Changing a nanobody against an Aeribacillus LHH domain-containing protein

The starting design is a 114-residue nanobody, numbered sequentially, set against an LHH domain-containing protein from Aeribacillus. All structures and effects on binding are computed, and none has been tested experimentally.

Starting design: QVQLVESGGGLVQAGGSLRLSCAASGSISRFNRLGWYRQAPGKQRELVAAILVFDSLKYADSVKGRFTLSRDNAKNTVYLQMNSLKPEDTAVYYCNVYSGVDYWGQGTQVTVSS

Target: MIGKTGDEVDGKGTGKFSKYDVGLYKEIKGVPRLDAHHVGQKAIMKKFIRNYDPNNAPAILIPKAGHTRKGPRGIVLRSSKGIESVRQLLARDIMELRRVYPDIPNSQLRKLIELNKQLYPEMRRR

Folding the sequences together gives this model.
Amino acid sequence: MIGKTGDEVDGKGTGKFSKYDVGLYKEIKGVPRLDAHHVGQKAIMKKFIRNYDPNNAPAILIPKAGHTRKGPRGIVLRSSKGIESVRQLLARDIMELRRVYPDIPNSQLRKLIELNKQLYPEMRRR
Amino acid sequence: QVQLVESGGGLVQAGGSLRLSCAASGSISRFNRLGWYRQAPGKQRELVAAILVFDSLKYADSVKGRFTLSRDNAKNTVYLQMNSLKPEDTAVYYCNVYSGVDYWGQGTQVTVSS
Repeated sequence: MIGKTGDEVDGKGTGKFSKYDVGLYKEIKGVPRLDAHHVGQKAIMKKFIRNYDPNNAPAILIPKAGHTRKGPRGIVLRSSKGIESVRQLLARDIMELRRVYPDIPNSQLRKLIELNKQLYPEMRRR
Repeated sequence: QVQLVESGGGLVQAGGSLRLSCAASGSISRFNRLGWYRQAPGKQRELVAAILVFDSLKYADSVKGRFTLSRDNAKNTVYLQMNSLKPEDTAVYYCNVYSGVDYWGQGTQVTVSS
């Protein structure tokens, strides 16, 4: 067992991030050819989350082409119409990611959901 | 409502070592970012080393190979082992915990003389 007292965490992570990695925006941004995309979208998250901080918000690294493209081949849903909760926003934004980037592993989408639930009490059903 | 208390700073000659400690008042096993920042006079606060979400590690390029981050969850303590210290490492070092809100310690001064 790796000991819990005085354990080293050095060498386990390289600090390198790649396509479809999930993390906090500020920590994963800046990888060449990739954009850190907020999930849920920050403009709408601000409506539901008190003291929303987009730098410390969940994001995923996606190829720039799909992120900046207009029309059906890009991320196009920007309106809050029909979105009455942060859970609805997250579901909408996950569906949009699957549509534009069909090769995103399901495990990465689950990490986005888990991270949003950890950070925002508004995601809790109870 | 996490309280953080840093210790271990001081004056050391270039090439020397220091070990910083940060004792947390609550469990550190469920934080989204846990680590150390520093701020030198006239500069912005910068990340030194952190455990990020999903257990990824990040070190500033300037400290890789010299500094080692570790933690002891039973003691709610995070450590920064600083070896091969240089004058440019001189700064106030801050423990940081993020769990939806940032918590900061008071800072501990590290001064590396030539």

In CDR1, binder N32 hydrogen-bonds to target Q118, and binder R33 forms a salt bridge with target E27. CDR2 lies across target V9, V22, E27 and L115, while CDR3 rests on target L24, N56 and L119. The framework meets target D7 and E8. Each variant is built on, and compared with, the best design so far, called the template. Changes always name binder residues.

1. Binder V53 rests on target G23 and L115, and binder G100 grazes target L119. Would V53T with G100H likely compromise the binder's hold? Prediction: yes, likely, and no reliable pose emerges. Threonine's hydroxyl may suit the nonpolar site poorly, or histidine may crowd the interface.

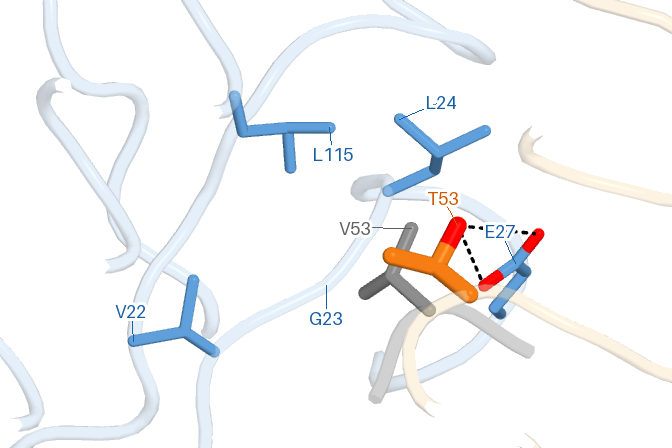
V53T near target G23 and L115, with the old side chain gray, the new one orange and target residues blue. These views use one predicted model apiece and draw its polar contacts as dashes; the discussion ignores those that don't recur across predictions.

2. Binder L52 lies against target E27, and binder V53 against target G23 and L115. Does the L52I, V53P variant lose or gain affinity? Prediction: it gains, becoming the template. In a shifted pose, I52 adds target F17, P53 sits on target L24 and L115, and binder F54 also reaches that L115. The broader nonpolar contact probably outweighs a lost backbone hydrogen bond between binder L57 and target G15.

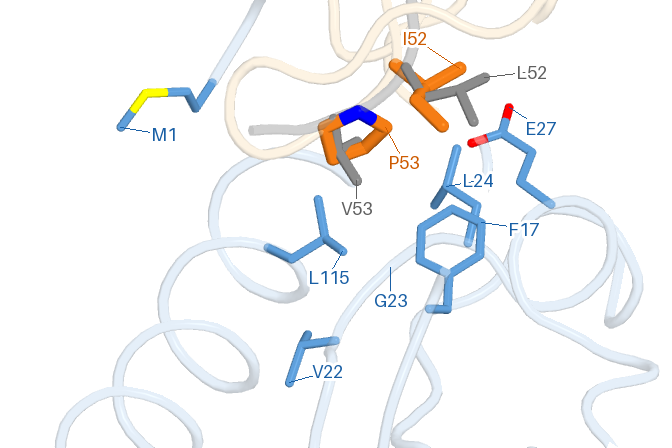
L52I and V53P with target F17, L24, E27 and L115.

3. Binder F54 touches target V22, K111 and L115, while binder L34 and S56 make no lasting contact. Would L34T, F54L and S56L together outcompete the template? Prediction: no, plausibly they lose by far. The model cannot place the binder confidently. Leucine may fail to fill the ring's place, though the other changes could contribute.

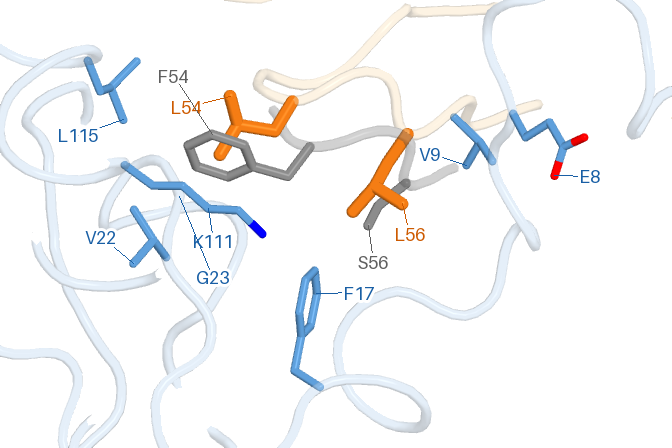
F54L and S56L with target F17, V22, K111 and L115.

4. Binder P53 sits on target L24 and L115. Binder Y98 covers target L24, N56 and L119, while binder R30 has no steady partner. Would R30Q, P53M and Y98N compromise the hold? Prediction: yes, likely severely, leaving the pose uncertain. Replacing two rings beside target L24 may disrupt the nonpolar fit.

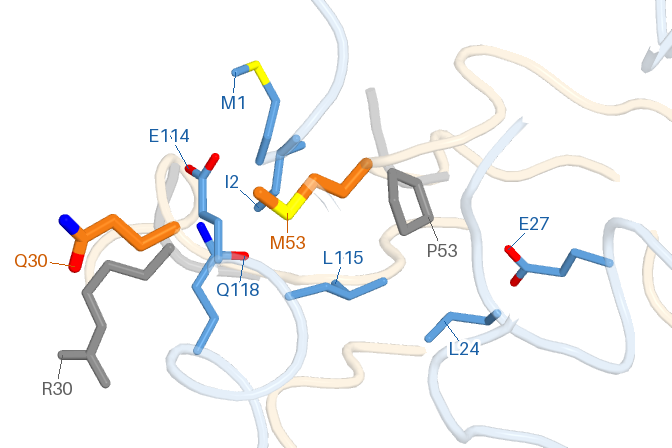
P53M and R30Q overlaid on the template's pose, near target L24, L115 and Q118.

5. Binder L34 makes no regular contact, and binder F54 spans target V22, K111 and L115. Does L34F with F54I lose or gain affinity? Prediction: it loses heavily, with no dependable pose. Being hydrophobic may not suffice at position 54, although a bulkier residue 34 could also disturb the nanobody's core.

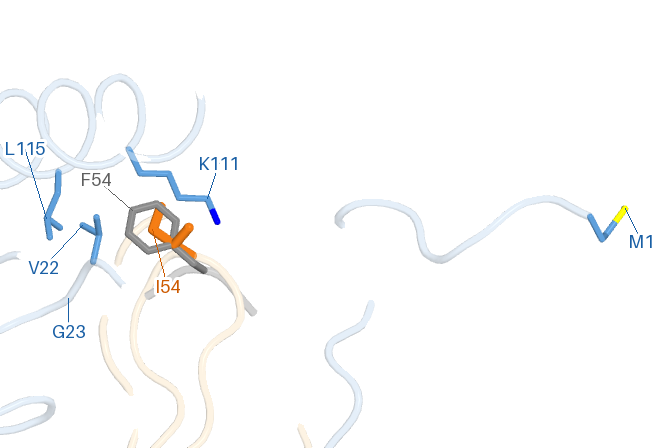
F54I with target V22, K111 and L115.

6. Binder S29 brushes target I2. Binder Y98 covers target L24, N56 and L119 and hydrogen-bonds to the backbone of that N56. Would S29A with Y98F outcompete the template? Prediction: plausibly not; they look evenly matched, so the template stays. A29 makes no steady contact, and F98 keeps the packing without the hydrogen bond, suggesting the hydroxyl is dispensable.

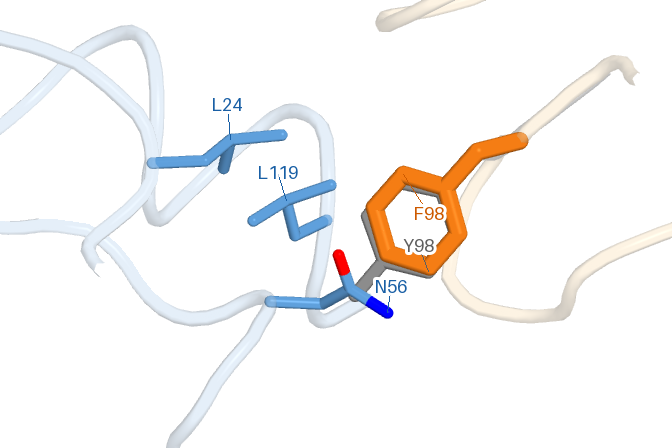
Y98F with target L24, N56 and L119.

7. Binder N32 hydrogen-bonds to target Q118 and touches target L119, which binder Y98 also covers. Would N32L with Y98F compromise the hold? Prediction: unlikely; it probably tightens, and this becomes the template. L32 packs against both helix residues, and F98 keeps the ring's contacts. Binder D102 loses both a hydrogen bond to target N56 and its proximity to like-charged target D53. Since the previous variant with Y98F only tied, leucine's nonpolar packing is the likelier cause.

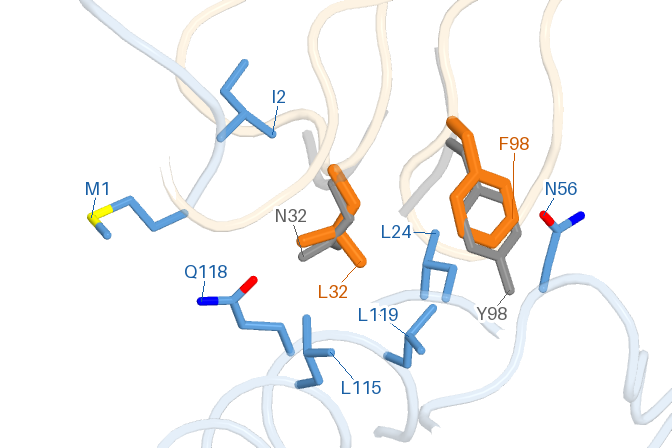
N32L and Y98F with target L24, N56, Q118 and L119.

8. Binder F31 skims target I2, binder I52 meets target F17 and E27, and binder F98 covers target L24, N56 and L119. Do F31A, I52L and F98G lose or gain affinity? Prediction: roughly neither, and the template stands. L52 gives up target F17, G98 hardly reaches the target, and other CDR2 contacts lapse as the pose shifts. CDR1 may compensate: A31 makes a backbone hydrogen bond to target Q118, R30 meets target P121, and L32 gains target L24 and P58.

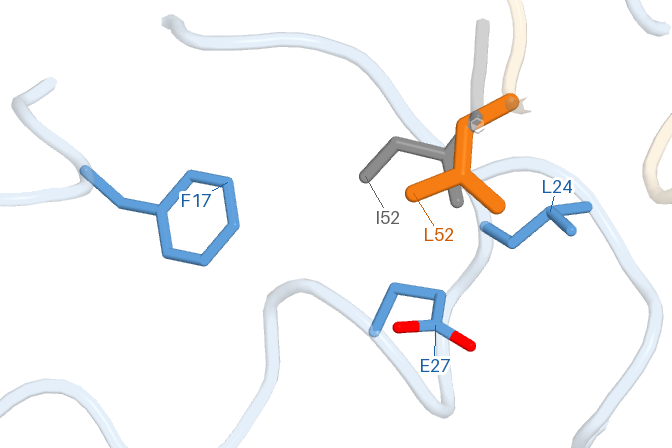
I52L with target F17, L24 and E27.

9. Binder R33 pairs with target E27 and hydrogen-bonds to target N56, despite the nearby positive charge of target K26. Binder F98 covers target L24, N56 and L119. Would R33W with F98S outcompete the template? Prediction: no, plausibly it falls far behind, without a trustworthy pose. Tryptophan cannot form the salt bridge and serine offers little packing surface, so either could be responsible.

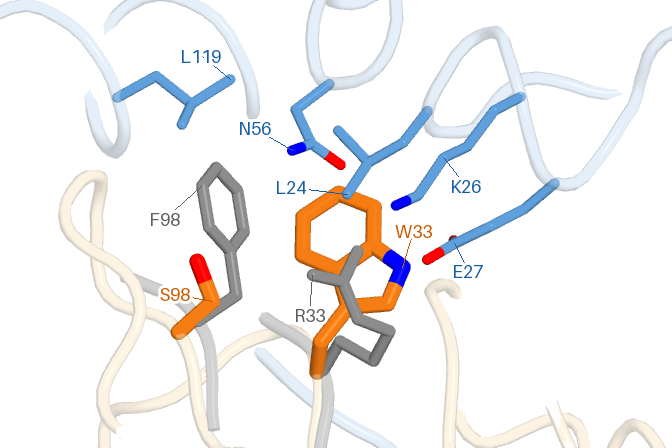
R33W and F98S overlaid on the template's pose, with target L24, K26, E27, N56 and L119.

10. Binder Y59 touches target G11, while binder S56 and S99 lack steady contacts. Would S56V, Y59V and S99N compromise the hold? Prediction: unlikely; it probably tightens, giving a new template. V56 packs against target F17, while V59 and N99 have no lasting partners. The pose shifts, returning binder D102 to target N56 and D53. Covering the target's aromatic ring is a plausible benefit, though no change is isolated.

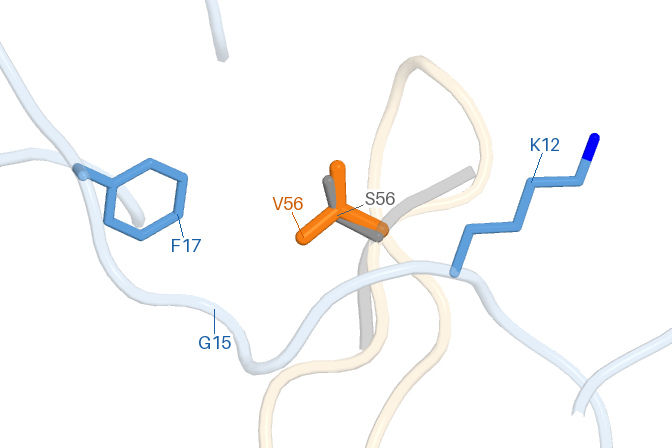
S56V with target K12, G15 and F17.

11. Binder R33 bonds with target E27 and N56, binder D55 touches target K4, and binder F98 covers target L24, N56 and L119. Do R33K, D55E and F98M lose or gain affinity? Prediction: they lose a great deal. In a shifted pose, K33 keeps the salt bridge but not the hydrogen bond, E55 leaves target K4, and M98 misses target L119. These losses apparently outweigh a new salt bridge from binder K58 to target E27.

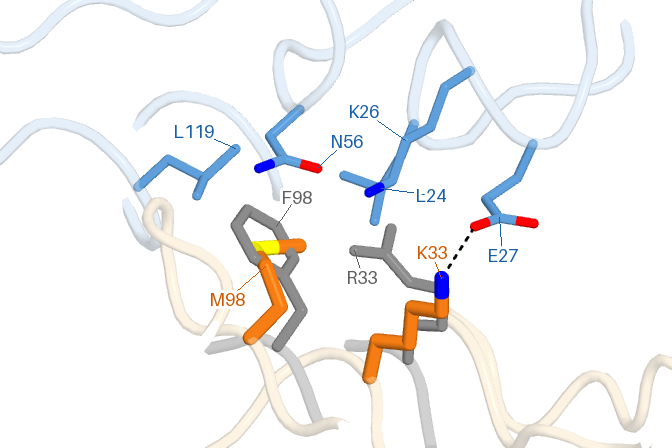
R33K and F98M with target L24, E27, N56 and L119.

12. Binder P53 sits on target L24 and L115. Binder L57 touches target G11 and pairs backbones with target G15, and binder K58 hydrogen-bonds to the backbone of target E27. Would P53S, L57R and K58N outcompete the template? Prediction: no, plausibly they lose by a wide margin. No convincing pose forms, perhaps because several CDR2 contacts are disturbed at once.

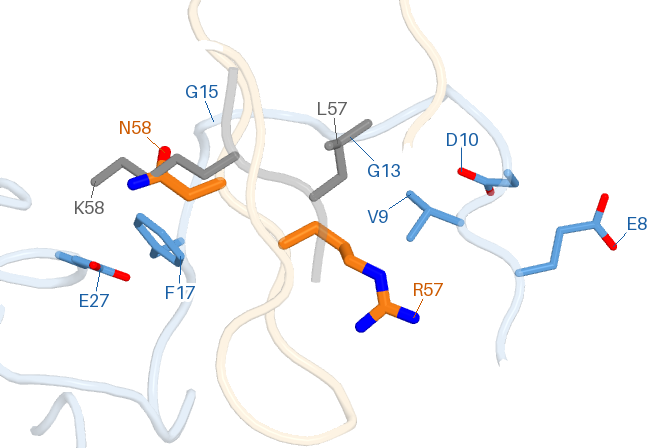
L57R and K58N with target D10, G15, F17 and E27.

13. Binder I52 and V56 both touch target F17, while binder V59 has no steady contact. Would I52L, V56I and V59Y compromise the hold? Prediction: yes, likely. The pose shifts, I56 keeps target F17, and Y59 finds no partner. L52 retains only target E27, as in variant 8, suggesting that isoleucine's branching better reaches the ring.

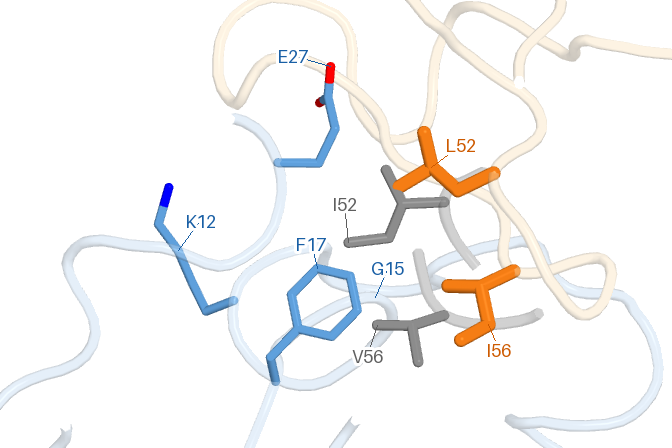
I52L and V56I with target F17 and E27.

14. Binder R33 and I52 both meet target E27, and also reach target N56 and F17 respectively. Does R33Q with I52N lose or gain affinity? Prediction: it loses sharply, and its placement is unresolved. Neutral amides probably replace neither the charge pairing nor the hydrophobic contact.

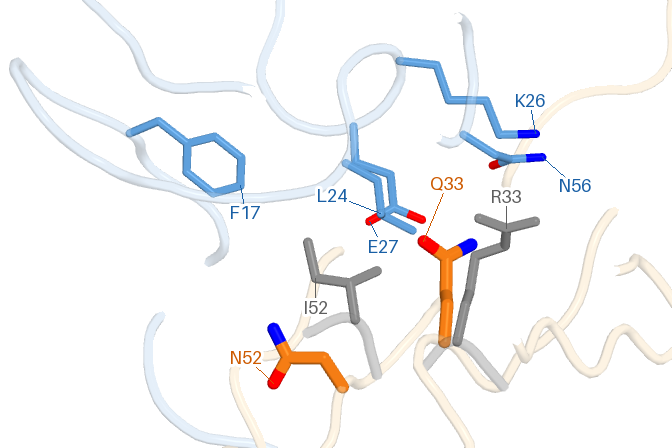
R33Q and I52N overlaid on the template's pose, with target F17, E27 and N56.

15. Binder R33 bonds with target E27 and N56, binder D55 touches target K4, and binder L57 meets target G11 and G15. Would R33K, D55E and L57K outcompete the template? Prediction: no, plausibly they trail far behind. K33 keeps the salt bridge, but both it and binder D102 lose their hydrogen bonds to target N56. As the pose shifts, E55 only grazes target T5 and G6, and K57 lies along target G6 to V9. Nearby acidic residues apparently do not repay the lost backbone pairing with target G15.

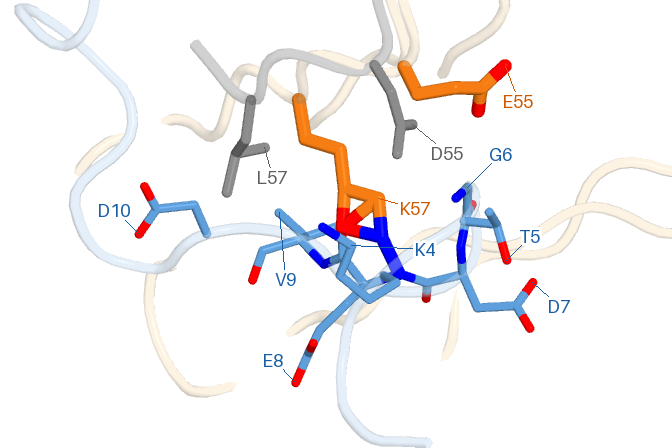
L57K and D55E with the target loop from K4 to D10.

16. Binder F54 spans target V22, K111 and L115, and binder D55 touches target K4. Would F54H with D55E compromise the hold? Prediction: yes, likely by a lot. H54 keeps only target K111 and E55 has no steady contact, though the shifted pose brings binder I51 and L57 onto target V9. A smaller, more polar ring probably suits the valine and leucine poorly, but D55E also appears in two other large losses.

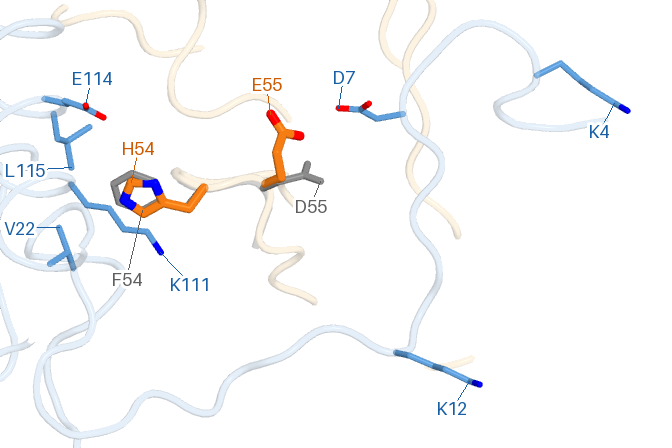
F54H and D55E with target K4, V22, K111 and L115.

17. Binder I51 touches target D10, and binder F98 covers target L24, N56 and L119. Does I51V with F98H lose or gain affinity? Prediction: it loses substantially. The pose shifts, V51 and binder R71 meet target I2, and H98 retains only target N56. Uncovering the two leucines may contribute, although variant 8 tolerated glycine here when CDR1 made new contacts.

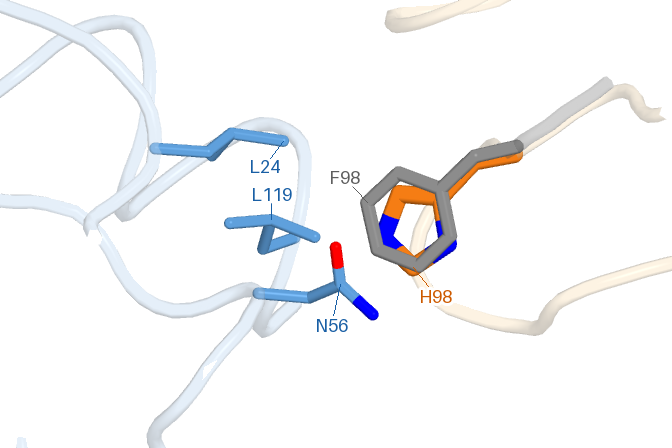
F98H with target L24, N56 and L119.

The best design is variant 10, which carries N32L, L52I, V53P, S56V, Y59V, Y98F and S99N. It is predicted to bind far better than the start, with a confidently modeled interface.

Final design: QVQLVESGGGLVQAGGSLRLSCAASGSISRFLRLGWYRQAPGKQRELVAAIIPFDVLKVADSVKGRFTLSRDNAKNTVYLQMNSLKPEDTAVYYCNVFNGVDYWGQGTQVTVSS

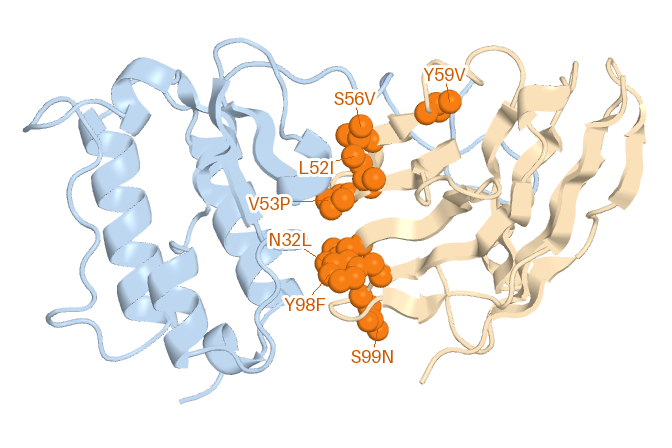
The final complex, with the target pale blue, the binder pale orange and the changed side chains as orange spheres.

For this target, the predictions favor nonpolar cover of V22, L24, L115 and L119, supplied by binder L32, P53, F54 and F98. They also favor branched hydrophobic residues, binder I52 and V56, against target F17. Among polar contacts, they favor keeping arginine at binder 33 to reach both target E27 and N56. The best model also pairs binder L57 with the backbone of target G15, and holds target D10 through framework L69 and R71.

The predictions disfavor replacing binder R33 or F54, lengthening binder D55, and putting polar side chains at binder 52 or 53. At binder 98, a tyrosine hydroxyl seems optional, but removing the six-membered ring avoids a predicted loss only in the variant where CDR1 gains contacts. Because every variant combines changes, these preferences remain inferences about individual positions.